The target is a glycosyltransferase family 2 protein from Bacillota.

Target sequence: MSENKEPLVTTVITTYKRKPEIVKRALDSIVGQTYDNIEIFVVNDCPTDKKLIEDLKNMIASSSGDRTVHYIVVEKNGGACRARNIALEKAKGKYFACLDDDDEWLPKKIELQVRALEEHPDAVIAYCNAVIRYADIGKETVRFNKKTK

Starting antibody Fv, numbered sequentially along its heavy (H:) and light (L:) chains: VH: DVQLQESGPSLVKPSQTLSLTCSVTGDSVTSRLMSWIRKFPGNRLEYMGYVSSSGSTYYNPSLKSRISITRDTSKNQYYLDLNSVTTEDTATYYCANGALRYWGQGTLVTVSA VL: DIVLTQSPATLSVTPGNSVSLSCRASQSVPGVLHWYQQKSHESPRLLIKAVKYLESGIPSRFSGSGSGTDFTLSINSVETEDFGMYFCQQSSESSTTFGGGTKLEIK

Computed backbone of the complex, before any changes:
């Protein structure tokens, strides 16, 4: 059934006390990717700022295009690594990729990186500015790569 | 569903600027990379360029001195301007979504004196 | 830029027979390669993404293969609706180019 479909990529933006227009730039760069099979998480690590929670919700609704965007507000602040792990636990993709909330990707980034990873069957998950193969040998592994743009 | 429609003149004189509009309806396409492609007589396709969701552009080097791709997100439109046309620019012009999944119907533009 | 050479330029086939269309790149393709169909008086239609992934709604008689510089679109048991032009297209970080096309026509 999924044999004729490109692998799903889970993408995540974690954000903490960031102006919605800055987060919007990051989100728009994922929504605008040439790669189609993407699920997007936005994890807001600031549960106490009710106005920011609502402003981000509205921004996400207006910016999602034809993409599925999952908005998560954590129960208590835990830092970026914990926020990313919340998304990773819910991730359905073969690959997992993180984007800093103040950064953006070039339009073909996911398409090209998935192609590169498909040629490396032993690749493992890495994050922060990289698309990561979710190892299909039955293990979930998070490997941190050097940040690149 | 996403629909794209090209509009503009069907006849342009040499040395003038060819200006086309792509109107978009359906899901928001300003969130996706938007491209112009042309098909010459004889069925050769040429990728002309894109404008991204952030407004950055890419132009085919063979056209770079003559081409401009712009957009107006408030109207859900994007535009092609091709300066200093010659008869070699006679083609069917298409706009397309960034992954080239959704294409307009195309518009034939003839460059003739 | 990467030049994509498609062969043959024209391929005549009797419906029911199988065919293969070739796309050869001037250098190893650094990005992804896609296949498009364009029937008379229609816009191009995406058939296959990234060498081998069939687009939703495309019949399973279409398939793609290849790597490096050599890529193939195969149609198993050609139907009358399959006649038209076929184009390969490469997408890389710095460029997007199309092949010259193969016309598939009834024999």
């Amino acid at each position: 059934m999924s044999e004729n479909k490109e692998p799903l990529v889970t993408t995540v933006i974690t954000t903490y006390k960031r102006k919605p227009e800055i987060v919007k730039r990051a989100l728009d760069s994922i929504v605008g990717q040439t790669y189609d099979n993407i699920e997007i998480f936005v994890v807001n690590d600031c549960p106490t700022d009710k106005k920011l929670i609502e402003d981000l919700k509205n921004m996400i609704a207006s910016s999602s295009g034809d993409r599925t965007v999952h908005y998560i507000v954590v129960e208590k602040n835990g830092g970026a690594c914990r926020a990313r792990n919340i998304a990773l636990e819910k991730a359905k993709g073969k690959y997992f990729a993180c984007l800093d909330d103040d950064d953006e990707w070039l339009p073909k980034k996911i398409e090209l990186q998935v192609r590169a990873l498909e040629e490396h069957p032993d690749a493992v998950i890495a994050y922060c500015n990289a698309v990561i193969r979710y190892a299909d040998i039955g293990k979930e592994t998070v490997r941190f790569n050097k940040k690149t743009k | 569903d996403v629909q794209l429609q090209e509009s503009g003149p069907s006849l342009v004189k040499p040395s003038q600027t060819l200006s086309l509009t792509c109107s978009v309806t359906g899901d928001s396409v300003t969130s996706r990379l938007m491209s112009w492609i042309r098909k010459f007589p004889g069925n050769r396709l040429e990728y002309m360029g894109y404008v991204s969701s952030s407004g950055s552009t890419y132009y085919n080097p063979s056209l770079k001195s003559r081409i401009s791709i712009t957009r107006d997100t408030s109207k859900n439109q994007y535009y092609l301007d091709l300066n200093s046309v010659t008869t070699e620019d006679t083609a069917t012009y298409y706009c397309a979504n960034g992954a080239l999944r959704y294409w307009g119907q195309g518009t034939l533009v003839t460059v003739s004196a | 830029d990467i030049v994509l050479t498609q062969s043959p330029a024209t391929l005549s086939v009797t419906p029911g027979n199988s065919v293969s269309l070739s796309c050869r790149a001037s250098q190893s393709v650094p990005g992804v390669l896609h296949w498009y169909q364009q029937k008379s008086h229609e816009s191009p239609r995406l058939l296959i993404k990234a060498v081998k992934y069939l687009e939703s709604g495309i019949p399973s008689r279409f398939s793609g293969s290849g790597s490096g510089t050599d890529f193939t679109l195969s149609i198993n048991s050609v139907e009358t609706e399959d006649f038209g032009m076929y184009f390969c297209q490469q997408s890389s970080e710095s460029s997007t180019t199309f092949g010259g096309g193969t016309k598939l026509e009834i024999k």

All structures and binding outcomes here are computed predictions, with no affinity measurements behind them.

## Trial 1

Q: What happens when two side chains are shortened, with L:Leu54→Val in CDR-L2 and L:Glu93→Asp in CDR-L3?

A: The variant is about level by the score, so the starting design remains the baseline. L:Asp93 rests against target Leu112 as the glutamate does. L:Val54 gives up most of the leucine's contact with target Asn4, while H:Leu33 picks up target Thr34. These small shifts may cancel, or simply matter little.

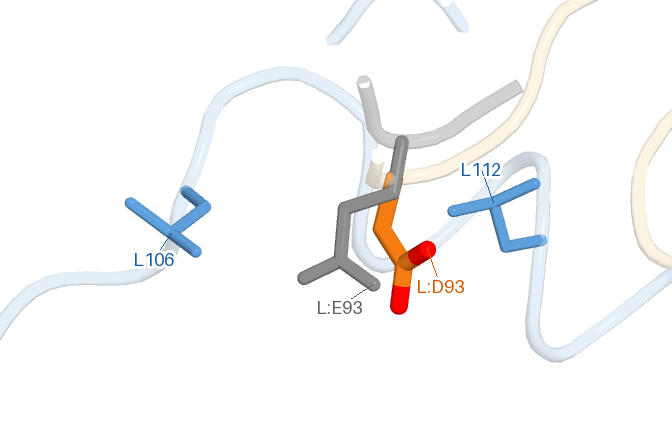
L:Glu93→Asp is shown with the old side chain in gray, the new one in orange, and target Leu106 and Leu112 in blue. Dashes in these pictures mark polar contacts in a single prediction; the discussion ignores those that don't recur across predictions.

## Trial 2

Q: How does CDR-L3 respond to L:Ser92→Thr and L:Ser95→Pro?

A: The pair is far inferior by the score and is dropped. In the baseline, the backbone of L:Ser92 hydrogen-bonds to target Lys108, which L:Ser95 grazes. The variant has no reliable modelled position on the target, so we can only infer that proline or the branched threonine reshapes the loop.

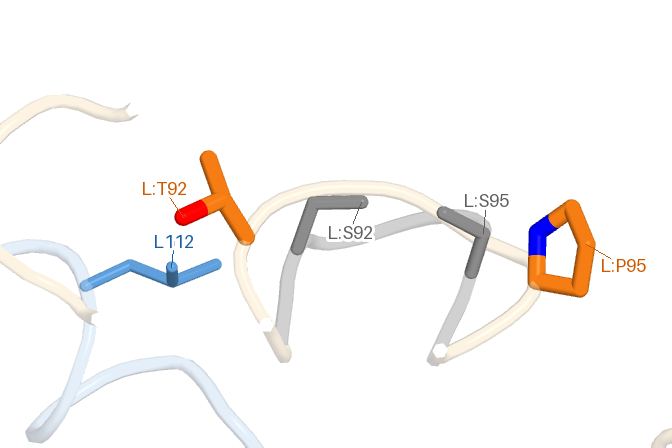
L:Ser92→Thr and L:Ser95→Pro are overlaid on the baseline pose near target Leu112.

## Trial 3

Q: What about combining H:Leu33→Glu in CDR-H1, L:Tyr53→Val in CDR-L2 and L:Ser91→Tyr in CDR-L3?

A: By the score this is far inferior, and the baseline stands. Beforehand, H:Leu33 meets target Pro107, L:Tyr53 lies along target Asn4 through Pro7, and L:Ser91 hydrogen-bonds to target Lys108. No dependable complex emerges afterwards. Added charge at a nonpolar contact, a lost ring or crowding could each be responsible.

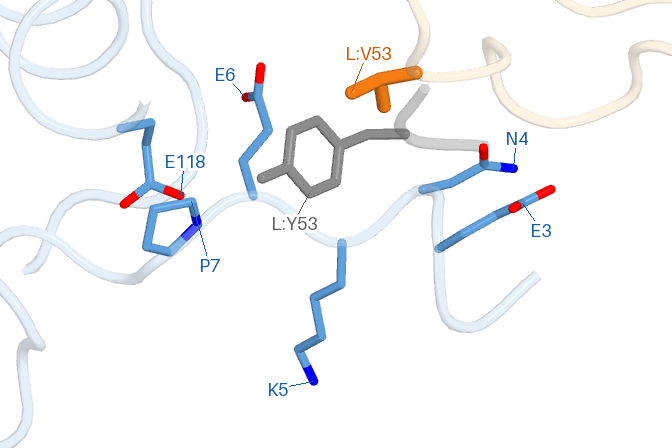
L:Tyr53→Val appears beside target Glu3 through Pro7 and Glu118.

## Trial 4

Q: Suppose we make H:Arg32→His in CDR-H1, with H:Tyr50→Trp and H:Ser53→His in CDR-H2?

A: The result roughly ties by the score and is not kept. The arginine's salt bridges to target Asp36 and Asp66 disappear, as does the backbone hydrogen bond between H:Ser31 and target Gly32. In exchange, H:His32 leans on target Val31 and hydrogen-bonds to the backbone of target Ser63, while H:Trp50 makes fuller contact with target Pro107. H:His53 reaches further than serine, meeting target Asp28 and Ser29 and hydrogen-bonding to target Glu104 and the Arg25 backbone. Gains and losses seem to balance.

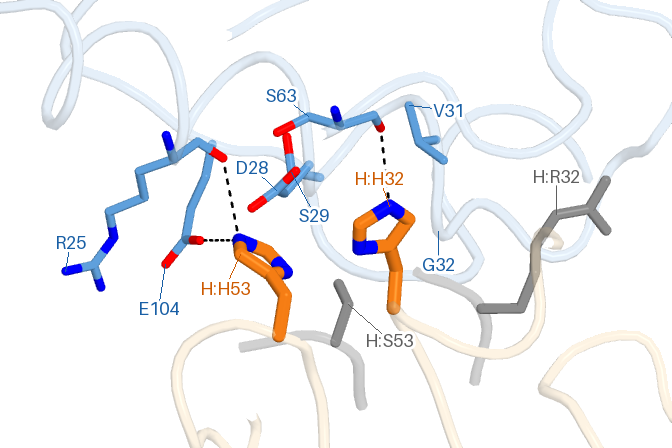
H:Arg32→His and H:Ser53→His are drawn with target Arg25, Asp28, Val31, Ser63 and Glu104.

## Trial 5

Q: Where do H:Leu33→Trp and L:Tyr53→Gln lead?

A: They give a design far inferior by the score, and neither stays. Its placement on the target is uncertain. Tryptophan may be too large where leucine meets target Pro107, and glutamine lacks the flat face that tyrosine offers the target's N-terminal loop.

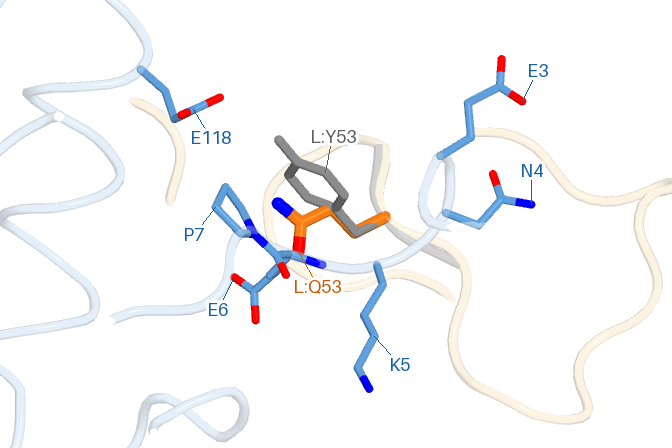
L:Tyr53→Gln is superimposed on the baseline pose beside target Glu3 through Pro7 and Glu118.

## Trial 6

Q: What follows from H:Arg101→Met in CDR-H3 together with L:Glu93→Ala?

A: The baseline stays, since the variant is far inferior by the score. Methionine cannot reproduce the arginine's salt bridge to target Asp36, and alanine offers target Leu112 less surface than glutamate does. Either loss could matter, but there is no trustworthy pose to inspect.

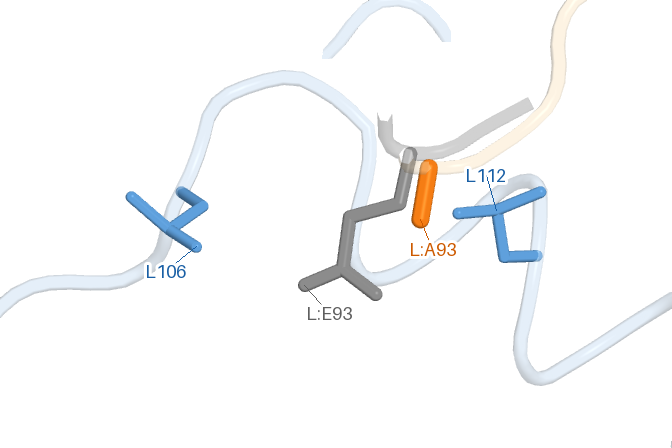
L:Glu93→Ala is overlaid on the baseline pose near target Leu106 and Leu112.

## Trial 7

Q: How do H:Arg101→Ser, L:Gly31→Tyr in CDR-L1 and the framework mutation L:Lys49→Val fare?

A: They are far inferior by the score and are discarded. In the baseline, H:Arg101 pairs with target Asp36, and L:Lys49 with both target Glu6 and Asp36. Removing these positive charges plausibly leaves the acidic patch short of partners. Tyrosine also adds bulk where glycine skims target Leu112 and Arg115, though the variant's own contacts are unresolved.

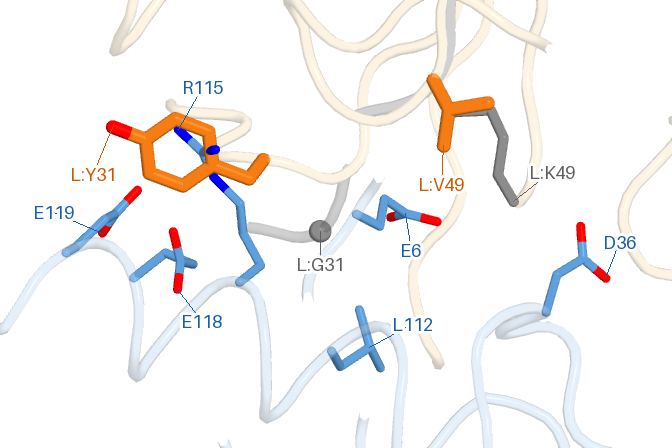
L:Lys49→Val and L:Gly31→Tyr are set on the baseline pose with target Glu6, Asp36, Leu112 and Arg115.

## Trial 8

Q: What do H:Ser52→Thr in CDR-H2 and H:Ala99→Ser in CDR-H3 do?

A: This pair is superior by the score, and both enter the baseline. One adds a methyl group near target Pro107, the other a hydroxyl near target Thr34 and Asp36, yet contact remains marginal at both sites. Elsewhere, H:Ser31 loses its backbone bond to target Gly32, and H:Arg32 loses both its salt bridge to target Asp36 and its closeness to the like-charged target Arg67. The contacts do not clearly explain the gain.

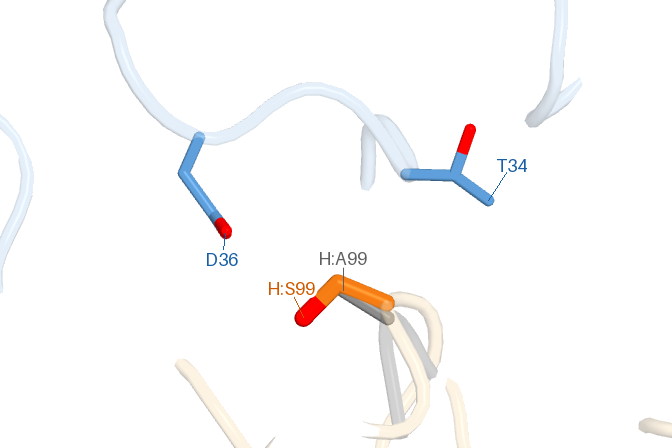
H:Ala99→Ser is shown next to target Thr34 and Asp36.

## Trial 9

Q: And if L:Tyr53→Lys is paired with L:Ser92→Thr?

A: The score puts it far inferior to the baseline, which is retained. The original tyrosine lies against target Lys5 and Glu6, and the serine's backbone bonds to target Lys108. No convincing pose is found for the variant. A flexible lysine may substitute poorly for a ring, but L:Ser92→Thr also features in trial 2, so both are suspects.

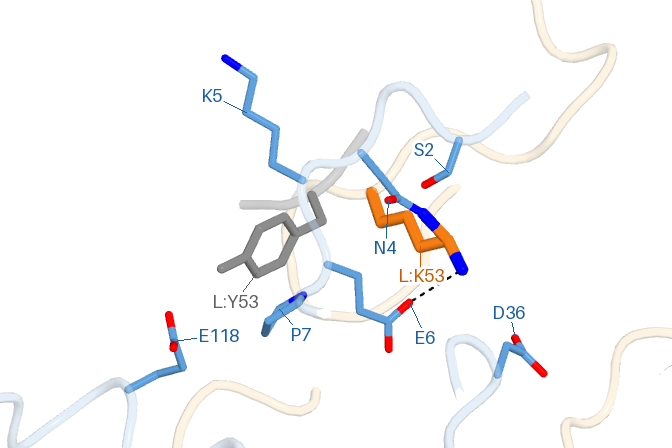
L:Tyr53→Lys appears with target Asn4 through Pro7, Asp36 and Glu118.

## Trial 10

Q: What comes of H:Ser28→Thr in CDR-H1, H:Ser54→Asp in CDR-H2 and L:Tyr53→Asn?

A: Far inferior by the score, the trio is set aside. H:Ser28 and H:Ser54 only brush target Gly65 and Glu104, respectively, so lost tyrosine packing is a natural suspect. An aspartate near target Glu104 could also be repelled. The predicted complex is too uncertain to decide.

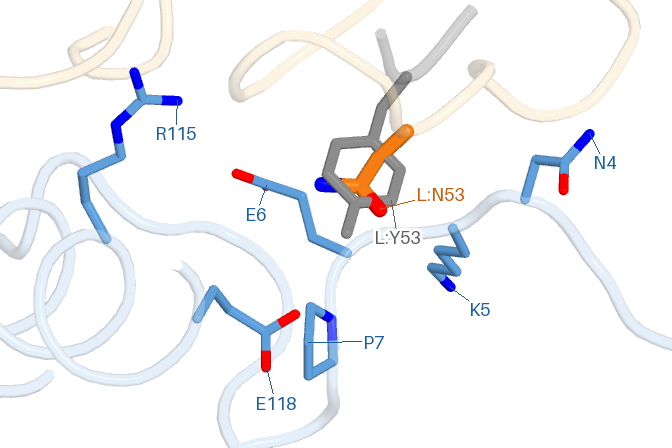
L:Tyr53→Asn is drawn with target Asn4 through Pro7, Arg115 and Glu118.

## Trial 11

Q: How does the light chain take L:Leu54→Ala, L:Ser91→Lys and L:Glu93→Met?

A: The design is far inferior by the score, leaving the baseline unchanged. The small L:Ser91 sits near target Lys108, Glu111 and Leu112, where lysine might meet crowding or repulsion from the target's own lysine. The other mutations alter a faint contact with target Ser2 and Asn4 and the packing against target Leu112. Without a settled pose, the cause stays open.

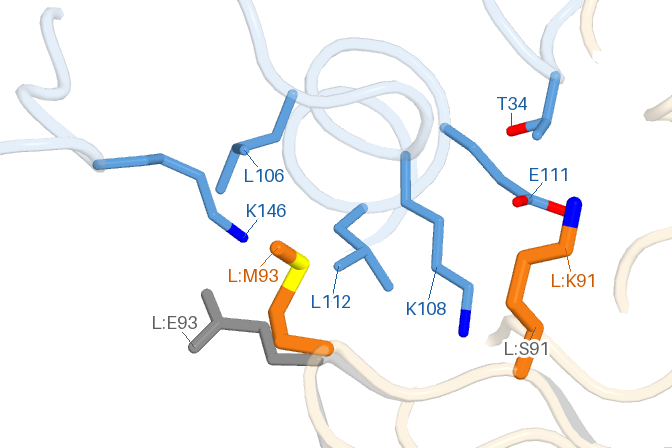
L:Glu93→Met and L:Ser91→Lys are overlaid on the baseline pose near target Lys108, Glu111 and Leu112.

## Trial 12

Q: What if CDR-L1 receives two rings, through L:Pro30→Phe and L:Val32→Phe?

A: By the score the pair is far inferior, and it is rejected. L:Val32 fits against target Glu111 and Arg115, with L:Pro30 just reaching that arginine. The variant cannot be placed with confidence, perhaps because there is too little room against this target helix.

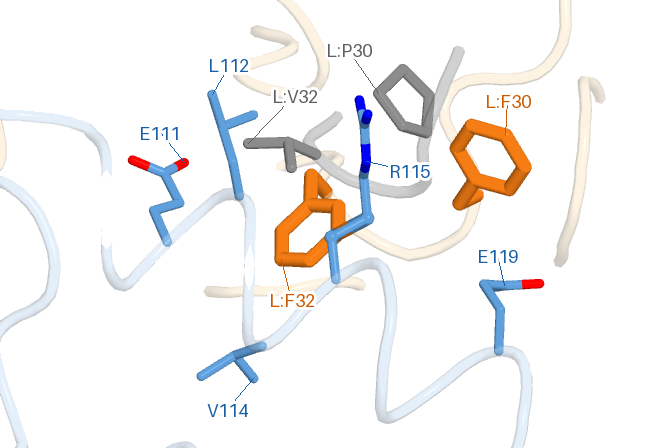
L:Val32→Phe and L:Pro30→Phe are shown with target Glu111, Leu112, Arg115 and Glu119.

## Trial 13

Q: What is the effect of H:Ser31→Gly in CDR-H1, H:Ser53→Pro in CDR-H2 and L:Ser94→Glu in CDR-L3?

A: The combination is superior by the score and becomes the baseline. Where serine only grazes target Asp28, H:Pro53 nestles against Asp28, Val31 and Gly32 of the target helix. H:Gly31 comes lightly into contact with target Val31 and Gly65, and H:Arg32 regains its salt bridge to target Asp36. Neither L:Ser94 nor L:Glu94 holds a lasting contact. Proline's compact nonpolar ring is a plausible contributor, though it is not tested alone.

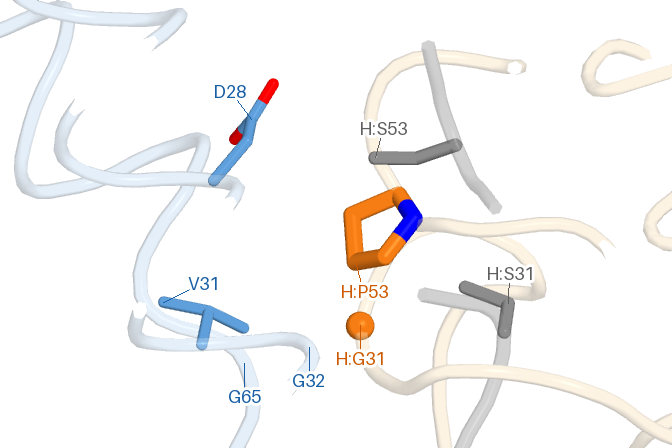
H:Ser53→Pro and H:Ser31→Gly appear beside target Asp28, Val31, Gly32 and Gly65.

## Trial 14

Q: How do L:Pro30→Glu and L:Val32→Asn perform alongside L:Thr96→Asp in CDR-L3?

A: All three are carried forward, as the variant is superior by the score. The threonine's hydrogen bond to target Lys108 becomes a salt bridge from L:Asp96. The backbones of L:Ser91 and L:Glu93 now bond to that lysine, replacing bonds from the L:Ser91 side chain and L:Ser92 backbone.

L:Asn32 keeps the valine's contact with target Arg115 but not with target Glu111 or Leu112, and L:His34 loses its bond to target Glu111. L:Glu30 remains peripheral, near target Arg115. The new charge pairing may outweigh the losses, although the mutations are not separated.

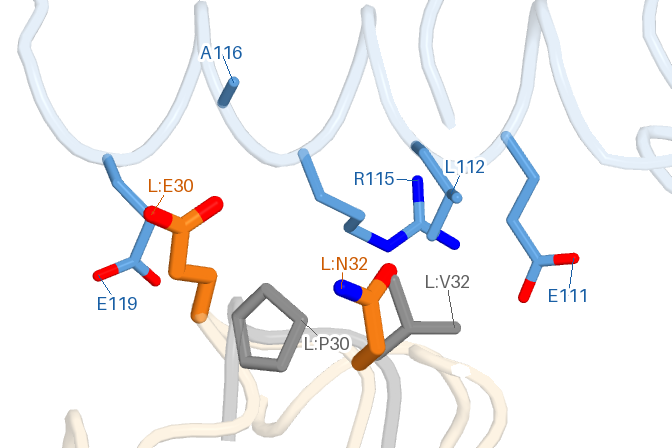
L:Val32→Asn and L:Pro30→Glu are drawn with target Glu111, Leu112, Arg115, Ala116 and Glu119.

## Trial 15

Q: What should we expect from H:Asp27→Ser in CDR-H1 with L:Leu54→Phe?

A: They prove superior by the score and join the baseline. H:Asp27 has no stable partner, whereas H:Ser27 hydrogen-bonds to target Asp66, and a neutral hydroxyl should suit that carboxylate better than another acid. L:Phe54 trades the leucine's packing against target Ser2 for glancing contact with target Glu3 and Asn4. Meanwhile L:Tyr53 gains target Pro7, and H:Arg32 stops pressing against target Arg67. Either mutation could account for the improvement.

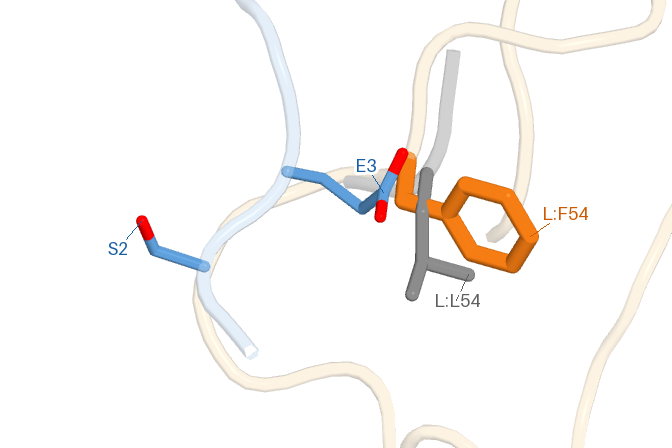
L:Leu54→Phe is shown near target Ser2 and Glu3.

## Trial 16

Q: What happens with L:Gly31→Leu, L:Ala50→Asn in CDR-L2 and L:Asp96→Arg?

A: The outcome is far inferior by the score, so none is adopted. Several contacts do appear: L:Leu31 meets target Glu119, L:Asn50 adds hydrogen bonds to target Glu6 and Arg115, and H:Arg101 pairs with target Glu6. However, L:Arg96, resting on target Thr34, puts a positive charge beside target Lys108 in place of a salt bridge, and H:Pro53 loses target Val31. The charge reversal probably costs more than the additions supply.

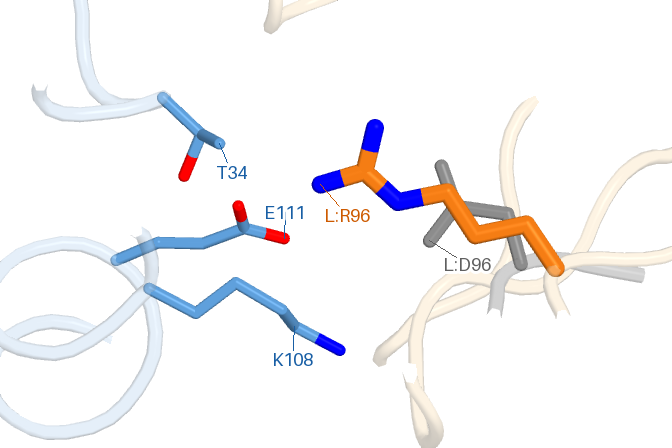
L:Asp96→Arg appears among target Thr34, Lys108 and Glu111.

## Trial 17

Q: How do H:Leu33→Tyr, H:Ser54→Ile and L:Asp96→Trp compare with the baseline?

A: They are far inferior by the score, and the baseline holds. L:Trp96 lies against target Thr34 and Lys108 but cannot form the salt bridge, and the L:Ser91 backbone also loses its bond to that lysine. H:Tyr33 contacts target Gln33 and Thr34 instead of target Gly32 and Pro107. H:Ile54 settles against target Asp28, while H:Pro53 loses both that residue and target Val31. Added bulk seems to disturb the existing fit.

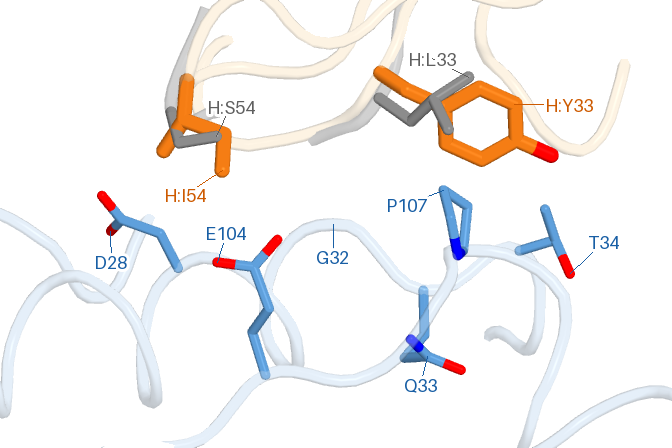
H:Leu33→Tyr and H:Ser54→Ile are drawn with target Asp28, Gly32, Gln33, Thr34 and Pro107.

## What the predictions favor

The best design is the baseline from trial 15, which carries the mutations of trials 8, 13, 14 and 15. It is far superior to the start by the score, and its interface is confidently predicted.

Final sequence: VH: DVQLQESGPSLVKPSQTLSLTCSVTGSSVTGRLMSWIRKFPGNRLEYMGYVTPSGSTYYNPSLKSRISITRDTSKNQYYLDLNSVTTEDTATYYCANGSLRYWGQGTLVTVSA VL: DIVLTQSPATLSVTPGNSVSLSCRASQSVEGNLHWYQQKSHESPRLLIKAVKYFESGIPSRFSGSGSGTDFTLSINSVETEDFGMYFCQQSSEESDTFGGGTKLEIK

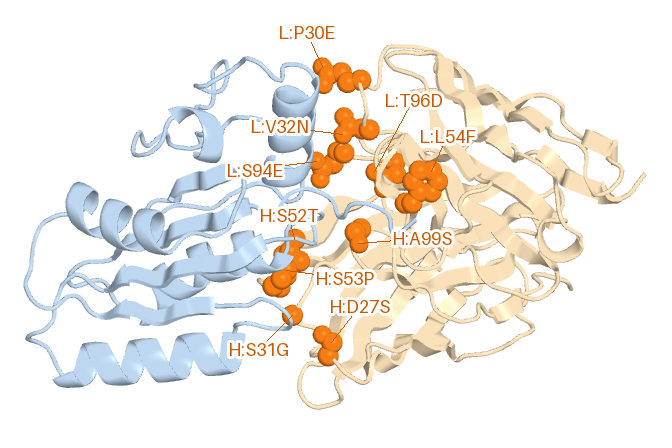
The whole final complex shows the target in pale blue and the binder in pale orange, with side chains that differ from the start as orange spheres.

The predictions favor matched charges at two sites. Target Lys108 takes an acid at L:Asp96, supported by backbone hydrogen bonds from L:Ser91 and L:Glu93. Target Asp36 and Asp66 take positive partners and small hydroxyls: H:Arg32 bridges to both, H:Arg101 and H:Ser99 engage the former, and H:Ser27 the latter.

Around these sites, the favored packing is mostly compact. H:Pro53 fits the target helix at Asp28, Val31 and Gly32, H:Leu33 joins H:Tyr50 on target Pro107, and L:Asn32 and L:Ala50 meet target Arg115. The target's N-terminal loop appears to prefer an aromatic partner. L:Tyr53 covers target Lys5 through Pro7 and hydrogen-bonds to target Glu118, with L:Lys49 against target Glu6.

Because the mutations come in groups, each single-position preference is an inference. With that caution, the predictions argue against replacing L:Tyr53, removing the charge of H:Arg101, or exchanging L:Asp96 for a positive or bulky residue. They also disfavor threonine in place of L:Ser92, large side chains in place of L:Ser91, an acid or large ring in place of H:Leu33, and paired phenylalanines in CDR-L1.